The surface this nanobody covers is a largely hydrophobic patch around the active-site cysteines of a thiol-disulfide isomerase/thioredoxin from Paucimonas lemoignei, with stretches of exposed backbone running through it.

Target sequence, possibly one domain of the protein: MPPRSSRSRFTMLAMILAVTAALSQPLLAKEVSLQRWPSDATAPPLQLTDMDGKEWKLHALRGKVVVLNFWASWCGPCIDELPVFNELAANESYKGKLIILGVNFKESAGVIQRFSGEHQFHYPILMDKSGEYFKKWTNGVLPTTVVIDQQGRPRWRIMGELDRANSGLKPAIDRLLAEPPTSTSRRGAPEAK

Starting nanobody: QVQLQESGGGLVQAGGSLRLSCAAAGRTSSLRNMGWFRQAPGKEREFVGTMDLGGGSTYYADSVKGRFIISRDNAKNTVYLQMNSLKPEDTAVYYCAASSRIGILASLFKYWGQGTQVTVSS

Here is the predicted structure of the unmutated complex.
Amino acid sequence: MPPRSSRSRFTMLAMILAVTAALSQPLLAKEVSLQRWPSDATAPPLQLTDMDGKEWKLHALRGKVVVLNFWASWCGPCIDELPVFNELAANESYKGKLIILGVNFKESAGVIQRFSGEHQFHYPILMDKSGEYFKKWTNGVLPTTVVIDQQGRPRWRIMGELDRANSGLKPAIDRLLAEPPTSTSRRGAPEAK
Amino acid sequence: QVQLQESGGGLVQAGGSLRLSCAAAGRTSSLRNMGWFRQAPGKEREFVGTMDLGGGSTYYADSVKGRFIISRDNAKNTVYLQMNSLKPEDTAVYYCAASSRIGILASLFKYWGQGTQVTVSS
């Protein structure tokens, strides 16, 4: 008659599961998610050179959804979210439709090059050496991600580290890709009546 | 709620060194960023340097890079600013600041210490 030992093992298993669940901490409850780009704000310019010497101009990217990720090598949360952008850049369903650009805050080419030797980037890295684009596109927060529609208009911004479960990044990209590449006056004119 | 307390300021001759301390008390578990700003009389508050508390990586303003070193003591919730090769231009009130997010703009930092005076004489 030792039936209590089986109940103790079941209770200990339940307590172990509860402890591991408690240690997971629901940090997600207060994560900043997608915020609309201010509708009355003019889109800042973007014209920067990447690590290979190629110049990138935002207005030349119309017809594609563009994602800007502002980062620095000393920013732990920036590094932690890097796999999200590599996965998007490698996604074949986005080929020719989506452009991911990492905008580096105020680091030298040498620093970025050494960092790239330890952390793979599957997308271009633009050098914001003066930090002027960081000031114009962000509120001083690293990381910051901006999602830009096919007409070159910023639509969404995520300030702070992405939360894969609650960021809304991929749904926002997909929604913008489903919109027409250019606005059409024909649709607006008949429906206004 | 976080309270920050600086110490270690004072008068030093050019070329000398000082070490400032910033002790954090209260609900410090949400802090991700602790750093230093300074303000000389008649000038705007200037970023000096910061530490990402997650991994200990640091970032410095160009004016102090190579001369100032930020470090920490996790057991005491304290961040330090080691100031070497001091110049008269470094004379200012030095402020410790903290934030739950990474960044360098003063507007990002929610918590501030009272400031400590550093005077570098020629």

Residues are numbered sequentially along each chain, without an antibody numbering scheme. All structures and binding effects here are computed, and only experiments could confirm them.

At the start, the binder's CDR2 meets the target's Trp74 through Thr50, Ser57 and Tyr59, while its Asp52 hydrogen-bonds to the backbone of target Gly76. In CDR3, Ile102 lies against the target's Trp74, Cys75, Pro77 and Leu142, forming a backbone-to-backbone hydrogen bond with Leu142. Arg32 of CDR1 rests on target Pro77. Each round edits the binder and is compared with the best design so far.

Round 1. If the binder takes on Ile104→Pro, its engagement with the target is predicted to be enhanced. This CDR3 isoleucine lies against the target's Trp74 and Phe105. Proline keeps Phe105 and trades Trp74 for Phe134, which the binder's Leu105 now reaches too. A proline ring stacks well on aromatic side chains and restricts the backbone, so it may hold the loop in a suitable shape. The edit is carried forward.

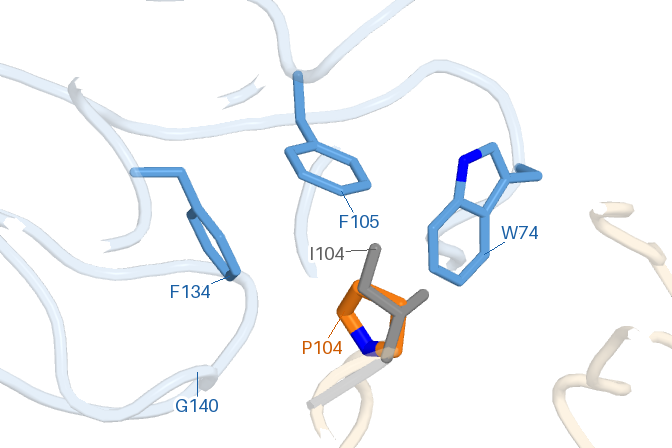
Ile104→Pro near target Trp74, Phe105 and Phe134, with the old binder laid onto the new pose, the old side chain gray, the new one orange and target residues blue. Here and below, any dashes link polar atoms that lie close in one sampled model; a bond that most other predictions lack is treated as absent in the text.

Round 2. Predicted affinity following Arg27→Ser is about the same. Neither residue at this CDR1 position makes a lasting contact with the target, which probably explains why the charge is dispensable. Elsewhere, the binder's Leu105 loses touch with target Phe134 at no evident cost. The edit is not kept.

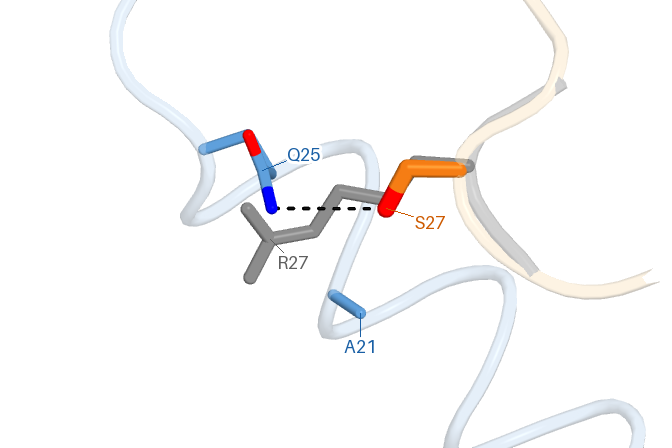
Arg27→Ser with target Ala21 and Gln25, the old binder laid onto the new pose.

Round 3. Bottom line on Ser57→Trp: much poorer predicted binding. Both side chains at this CDR2 position touch the target's Trp74, and the large indole finds no additional partner. The contacts alone do not explain the loss, though a bulky ring may crowd a spot where serine fits easily. Ser57 stays.

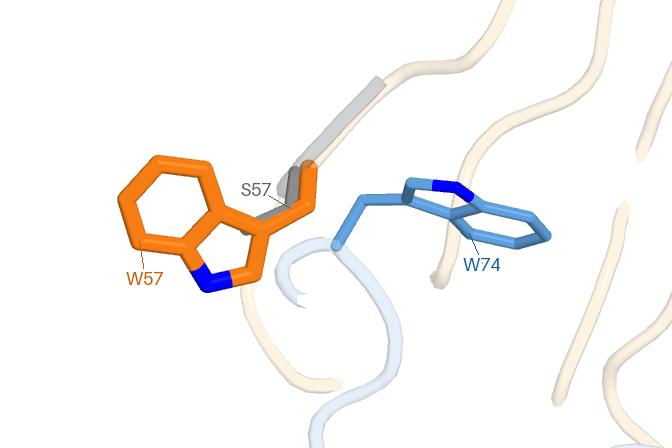
Ser57→Trp beside target Trp74.

Round 4. In CDR3, Leu108→Phe greatly weakens modelled binding. Leucine sits against the target's Gly140, whereas the phenylalanine variant cannot be placed reliably on the target at all. Packing against glycine means lying close to the main chain, and a rigid aromatic ring may need more room than this loop offers. Leucine is retained.

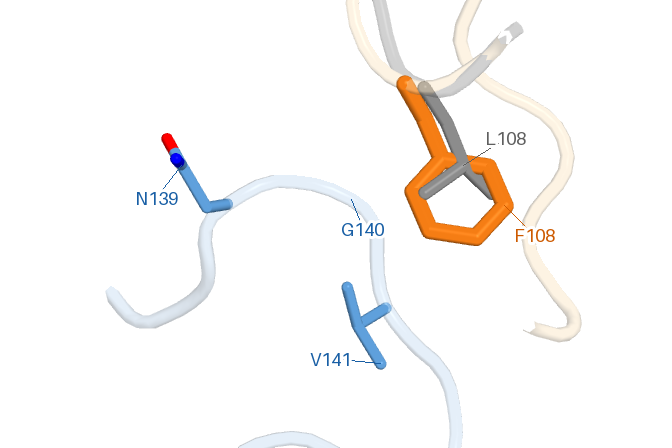
Leu108→Phe beside target Asn139, Gly140 and Val141.

Round 5. For Gly103→Gln/Pro104→His/Ser107→Tyr, the computed call is much worse. Beforehand, these CDR3 residues sit at the main patch: Gly103 grazes the target's Trp74 and Gly140, Pro104 meets Phe105 and Phe134, and Ser107 brushes Asn139. Afterwards the binder adopts a different pose. Gln103 and His104 touch target Gln113, while Tyr107 lies along His122 to Ile125 and makes backbone hydrogen bonds. New contacts evidently need not compensate for a lost site. No single edit can be blamed, and all are dropped.

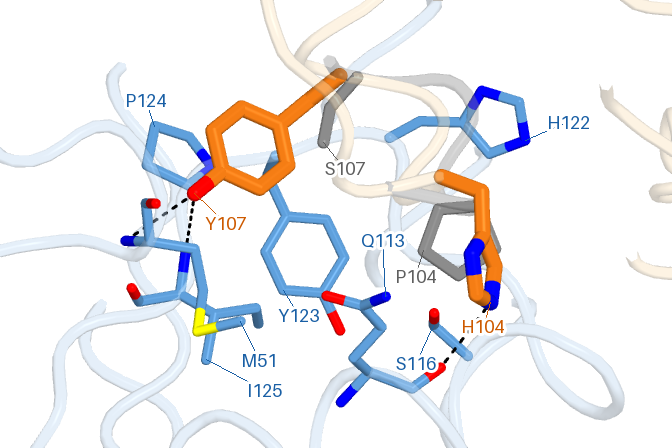
Ser107→Tyr and Pro104→His with target Met51, Gln113 and His122 to Ile125, the old binder laid onto the new pose.

Round 6. Arg32→Asn/Gly103→Glu/Leu105→Phe is likely a major setback. In the best design so far, Arg32 only skims target Pro77, and Leu105 lies against target Phe134, Lys135 and Gly140. The variant has no dependable pose, so its contacts cannot be read. Putting a charged glutamate in place of glycine near target Trp74 could be costly, but this round cannot separate the edits. None is kept.

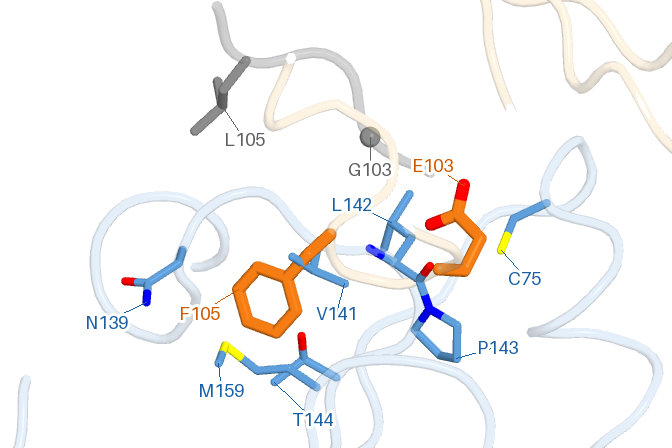
Leu105→Phe and Gly103→Glu with target Cys75, Asn139, Val141 and Leu142, the variant laid onto the earlier design's pose.

Round 7. If the binder takes on Asp52→Gln/Ser57→Asn/Arg101→Asn, its engagement will likely be severely impaired. The original residues hold separate parts of the target. Asp52 bonds to the Gly76 backbone, Ser57 touches Trp74, and Arg101 of CDR3 lies across Val141 and Met159 while bonding to the Met159 backbone. With all of them replaced, no trustworthy pose emerges. Disturbing several anchors at once may be too much, and the set is discarded.

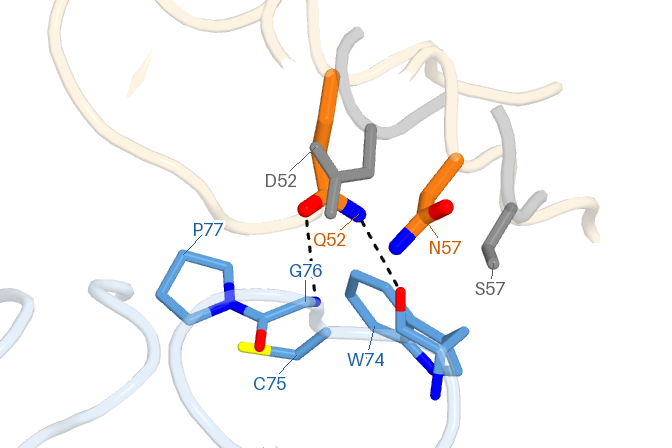
Asp52→Gln and Ser57→Asn beside target Trp74, Cys75, Gly76 and Pro77.

Round 8. Predicted affinity following Arg32→Lys/Leu105→Phe/Phe109→Tyr decreases. Lysine loses the arginine's faint contact with target Pro77. The new phenylalanine meets the same target residues as leucine, Phe134, Lys135 and Gly140, and CDR3 position 109 has no stable contact in either form. Such small shifts do not identify a cause, although the extra aromatic bulk at 105 gains no new partner. The edits are left behind.

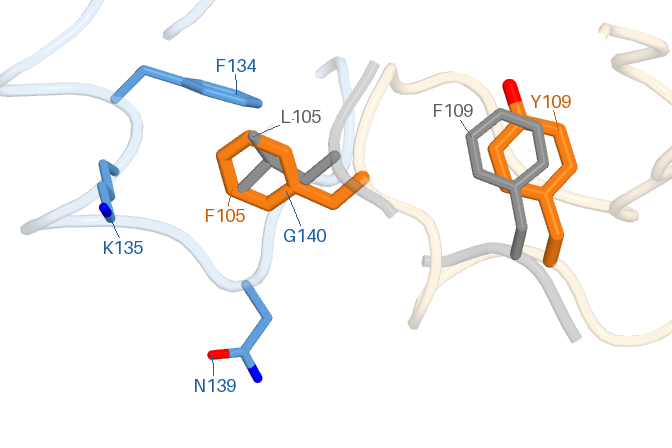
Leu105→Phe and Phe109→Tyr with target Phe134, Lys135, Asn139 and Gly140.

Round 9. Bottom line on Thr58→Tyr: poorer predicted binding. This CDR2 position is at the fringe of the interface, and both residues merely graze the target's Trp74. The contacts offer no explanation for the decline. Threonine stays.

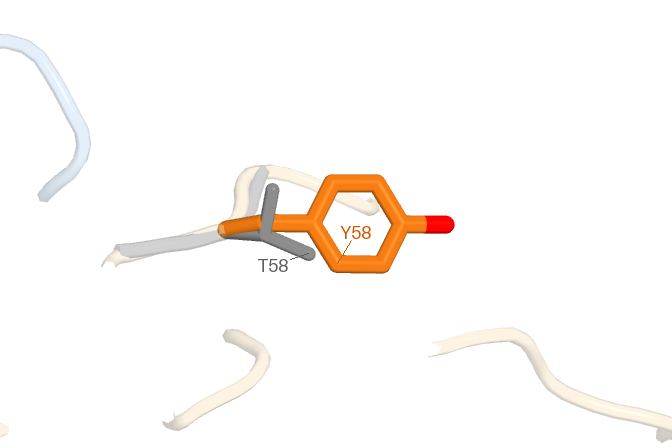
Thr58→Tyr, with no target residue close enough to be drawn.

Round 10. In CDR3, Arg101→Ser weakens modelled binding. Arginine lays its long side chain over the target's Val141 and Met159 and hydrogen-bonds to the Met159 backbone. Serine keeps none of this, presumably because it is too short to span the gap. The edit is rejected.

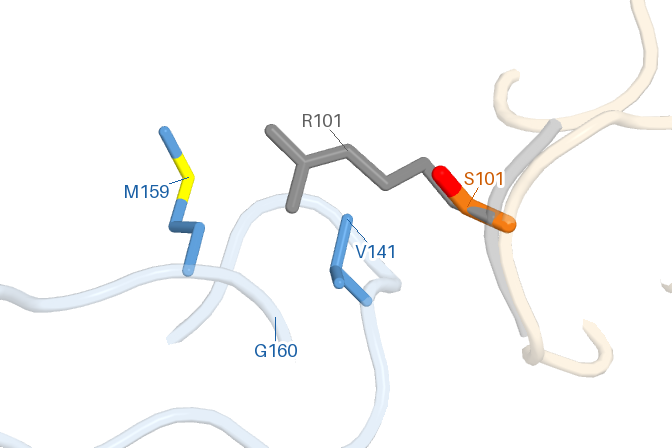
Arg101→Ser beside target Val141, Met159 and Gly160.

Round 11. For Arg101→Lys, the computed call is worse. Lysine preserves the positive charge and still reaches the target's Val141, but loses both the packing and the hydrogen bond at Met159. Together with the serine result, this suggests that charge alone is insufficient, and that arginine's reach and flat, hydrogen-bonding guanidinium group matter. Arg101 stays.

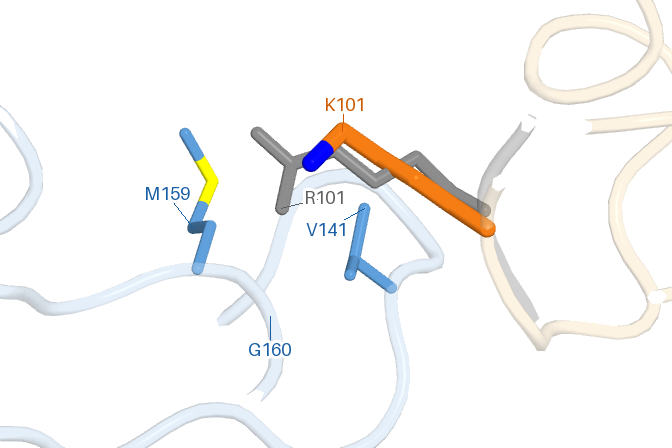
Arg101→Lys beside target Val141, Met159 and Gly160.

Round 12. Thr58→Pro is likely a wash for binding. The marginal contact with target Trp74 disappears, and the neighbouring binder residue Ser57 also comes away from that ring. Neither contact seems essential, even though both positions fare badly with a large aromatic side chain. The best design so far is unchanged.

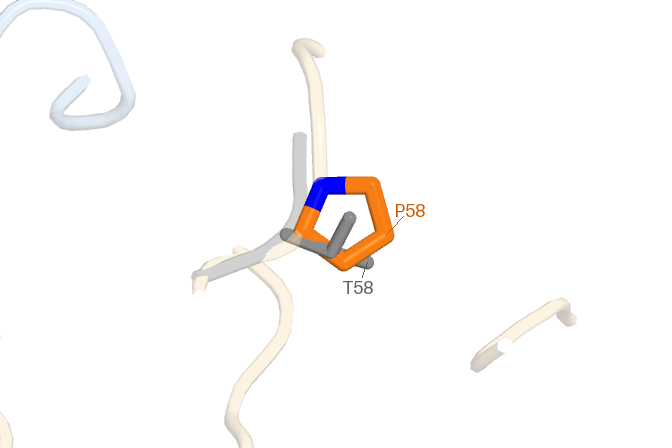
Thr58→Pro, with no target residue near enough to be shown.

Round 13. If the binder takes on Leu108→Val, its engagement is expected to be enhanced. Valine keeps leucine's contact with the target's Gly140 and adds Val141. A shorter side chain can touch more if it lets the surfaces settle closer together. That reading also fits the poor showing of phenylalanine here. The edit joins Pro104 in the best design so far.

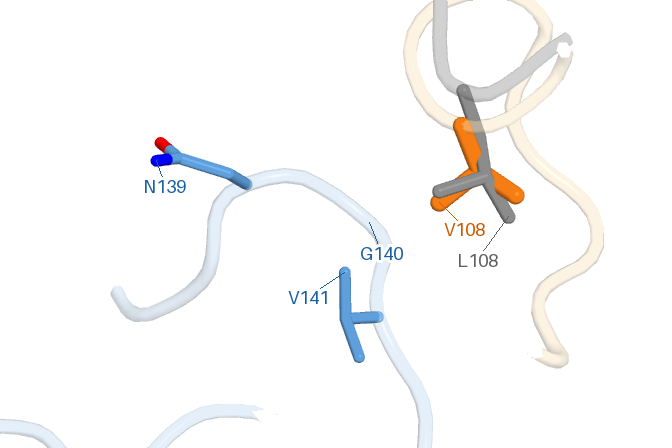
Leu108→Val beside target Asn139, Gly140 and Val141.

Round 14. Predicted affinity following Asn33→Ser/Ile102→Val/Leu105→Thr increases. Position 33 in CDR1 has no persistent target contact before or after. Val102 preserves isoleucine's packing against the target's Trp74, Cys75 and Pro77, along with the backbone hydrogen bond to Leu142. Thr105 only brushes target Phe134 and Gly140, giving up leucine's firmer packing. Meanwhile, the binder's unedited Arg32 gains salt bridges to target Asp80 and Glu161. Smaller side chains may let the binder shift enough to form these pairs, but no individual edit can be credited. All are carried forward.

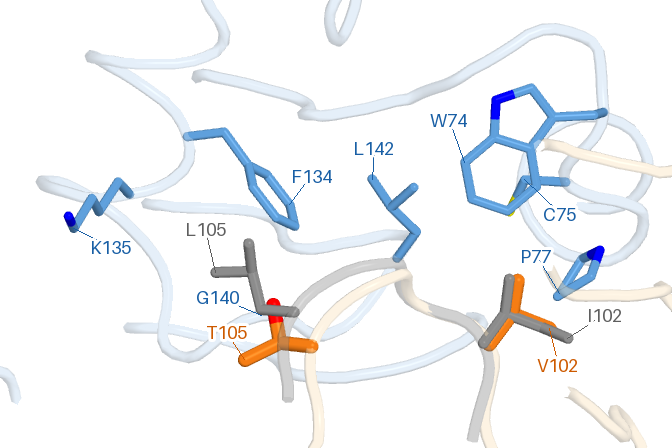
Ile102→Val and Leu105→Thr with target Trp74, Cys75, Pro77, Phe134, Gly140 and Leu142.

Round 15. Bottom line on Gly103→Asn: much poorer predicted binding. Glycine lightly touches the target's Trp74, Gly140 and Leu142, while the asparagine variant has no credible pose. Glycine may be needed because space is tight, or because the loop requires backbone angles that other residues resist. Either would fit the earlier losses with glutamine and glutamate, which came mixed with other edits. Gly103 stays.

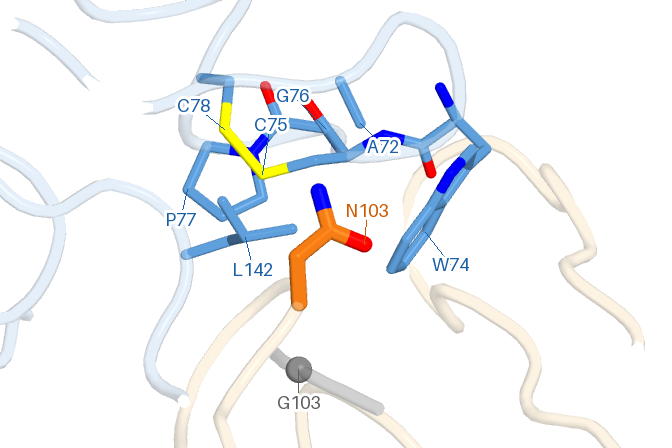
Gly103→Asn with target Trp74, Cys75, Pro77 and Leu142, the variant laid onto the earlier design's pose.

The best design overall comes from round 14 and carries Asn33→Ser/Ile102→Val/Ile104→Pro/Leu105→Thr/Leu108→Val. It is predicted to bind far better than the starting nanobody, and its interface is modelled with confidence.

Its sequence is: QVQLQESGGGLVQAGGSLRLSCAAAGRTSSLRSMGWFRQAPGKEREFVGTMDLGGGSTYYADSVKGRFIISRDNAKNTVYLQMNSLKPEDTAVYYCAASSRVGPTASVFKYWGQGTQVTVSS

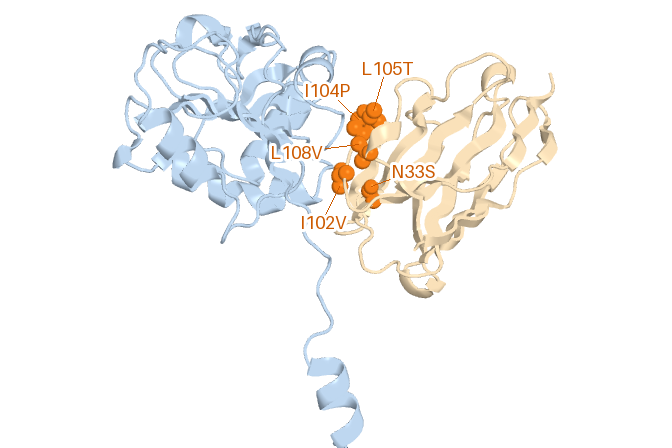
The whole final complex, with the target pale blue, the binder pale orange and the side chains that differ from the start as orange spheres.

On this target, the predictions favor a compact CDR3 fitted closely to the hydrophobic patch. They suggest valine at binder position 102, against the target's Trp74, Cys75 and Pro77 and backbone-bonded to Leu142, followed by glycine at 103. Proline at 104 suits the target's Phe105 and Phe134, and valine at 108 suits its Gly140 and Val141. Position 105 accepts a small threonine, at least alongside its companion edits.

Around that core, the favored design keeps arginines. Binder Arg101 spans the target's Val141 and Met159 and, in the final model, forms a salt bridge with Glu31, while binder Arg32 pairs with target Asp80 and Glu161. In CDR2, Thr50, Ser57 and Tyr59 meet target Trp74, and Asp52 bonds to the target's Gly76 backbone, although only position 57 among these is tested alone. The binder's Ser100 and Ser107 add hydrogen bonds to target Glu31 and the Asn139 backbone, respectively.

The predictions argue against large aromatic residues at binder positions 57, 58 and 108, against serine or even lysine at 101, and against giving up the glycine at 103.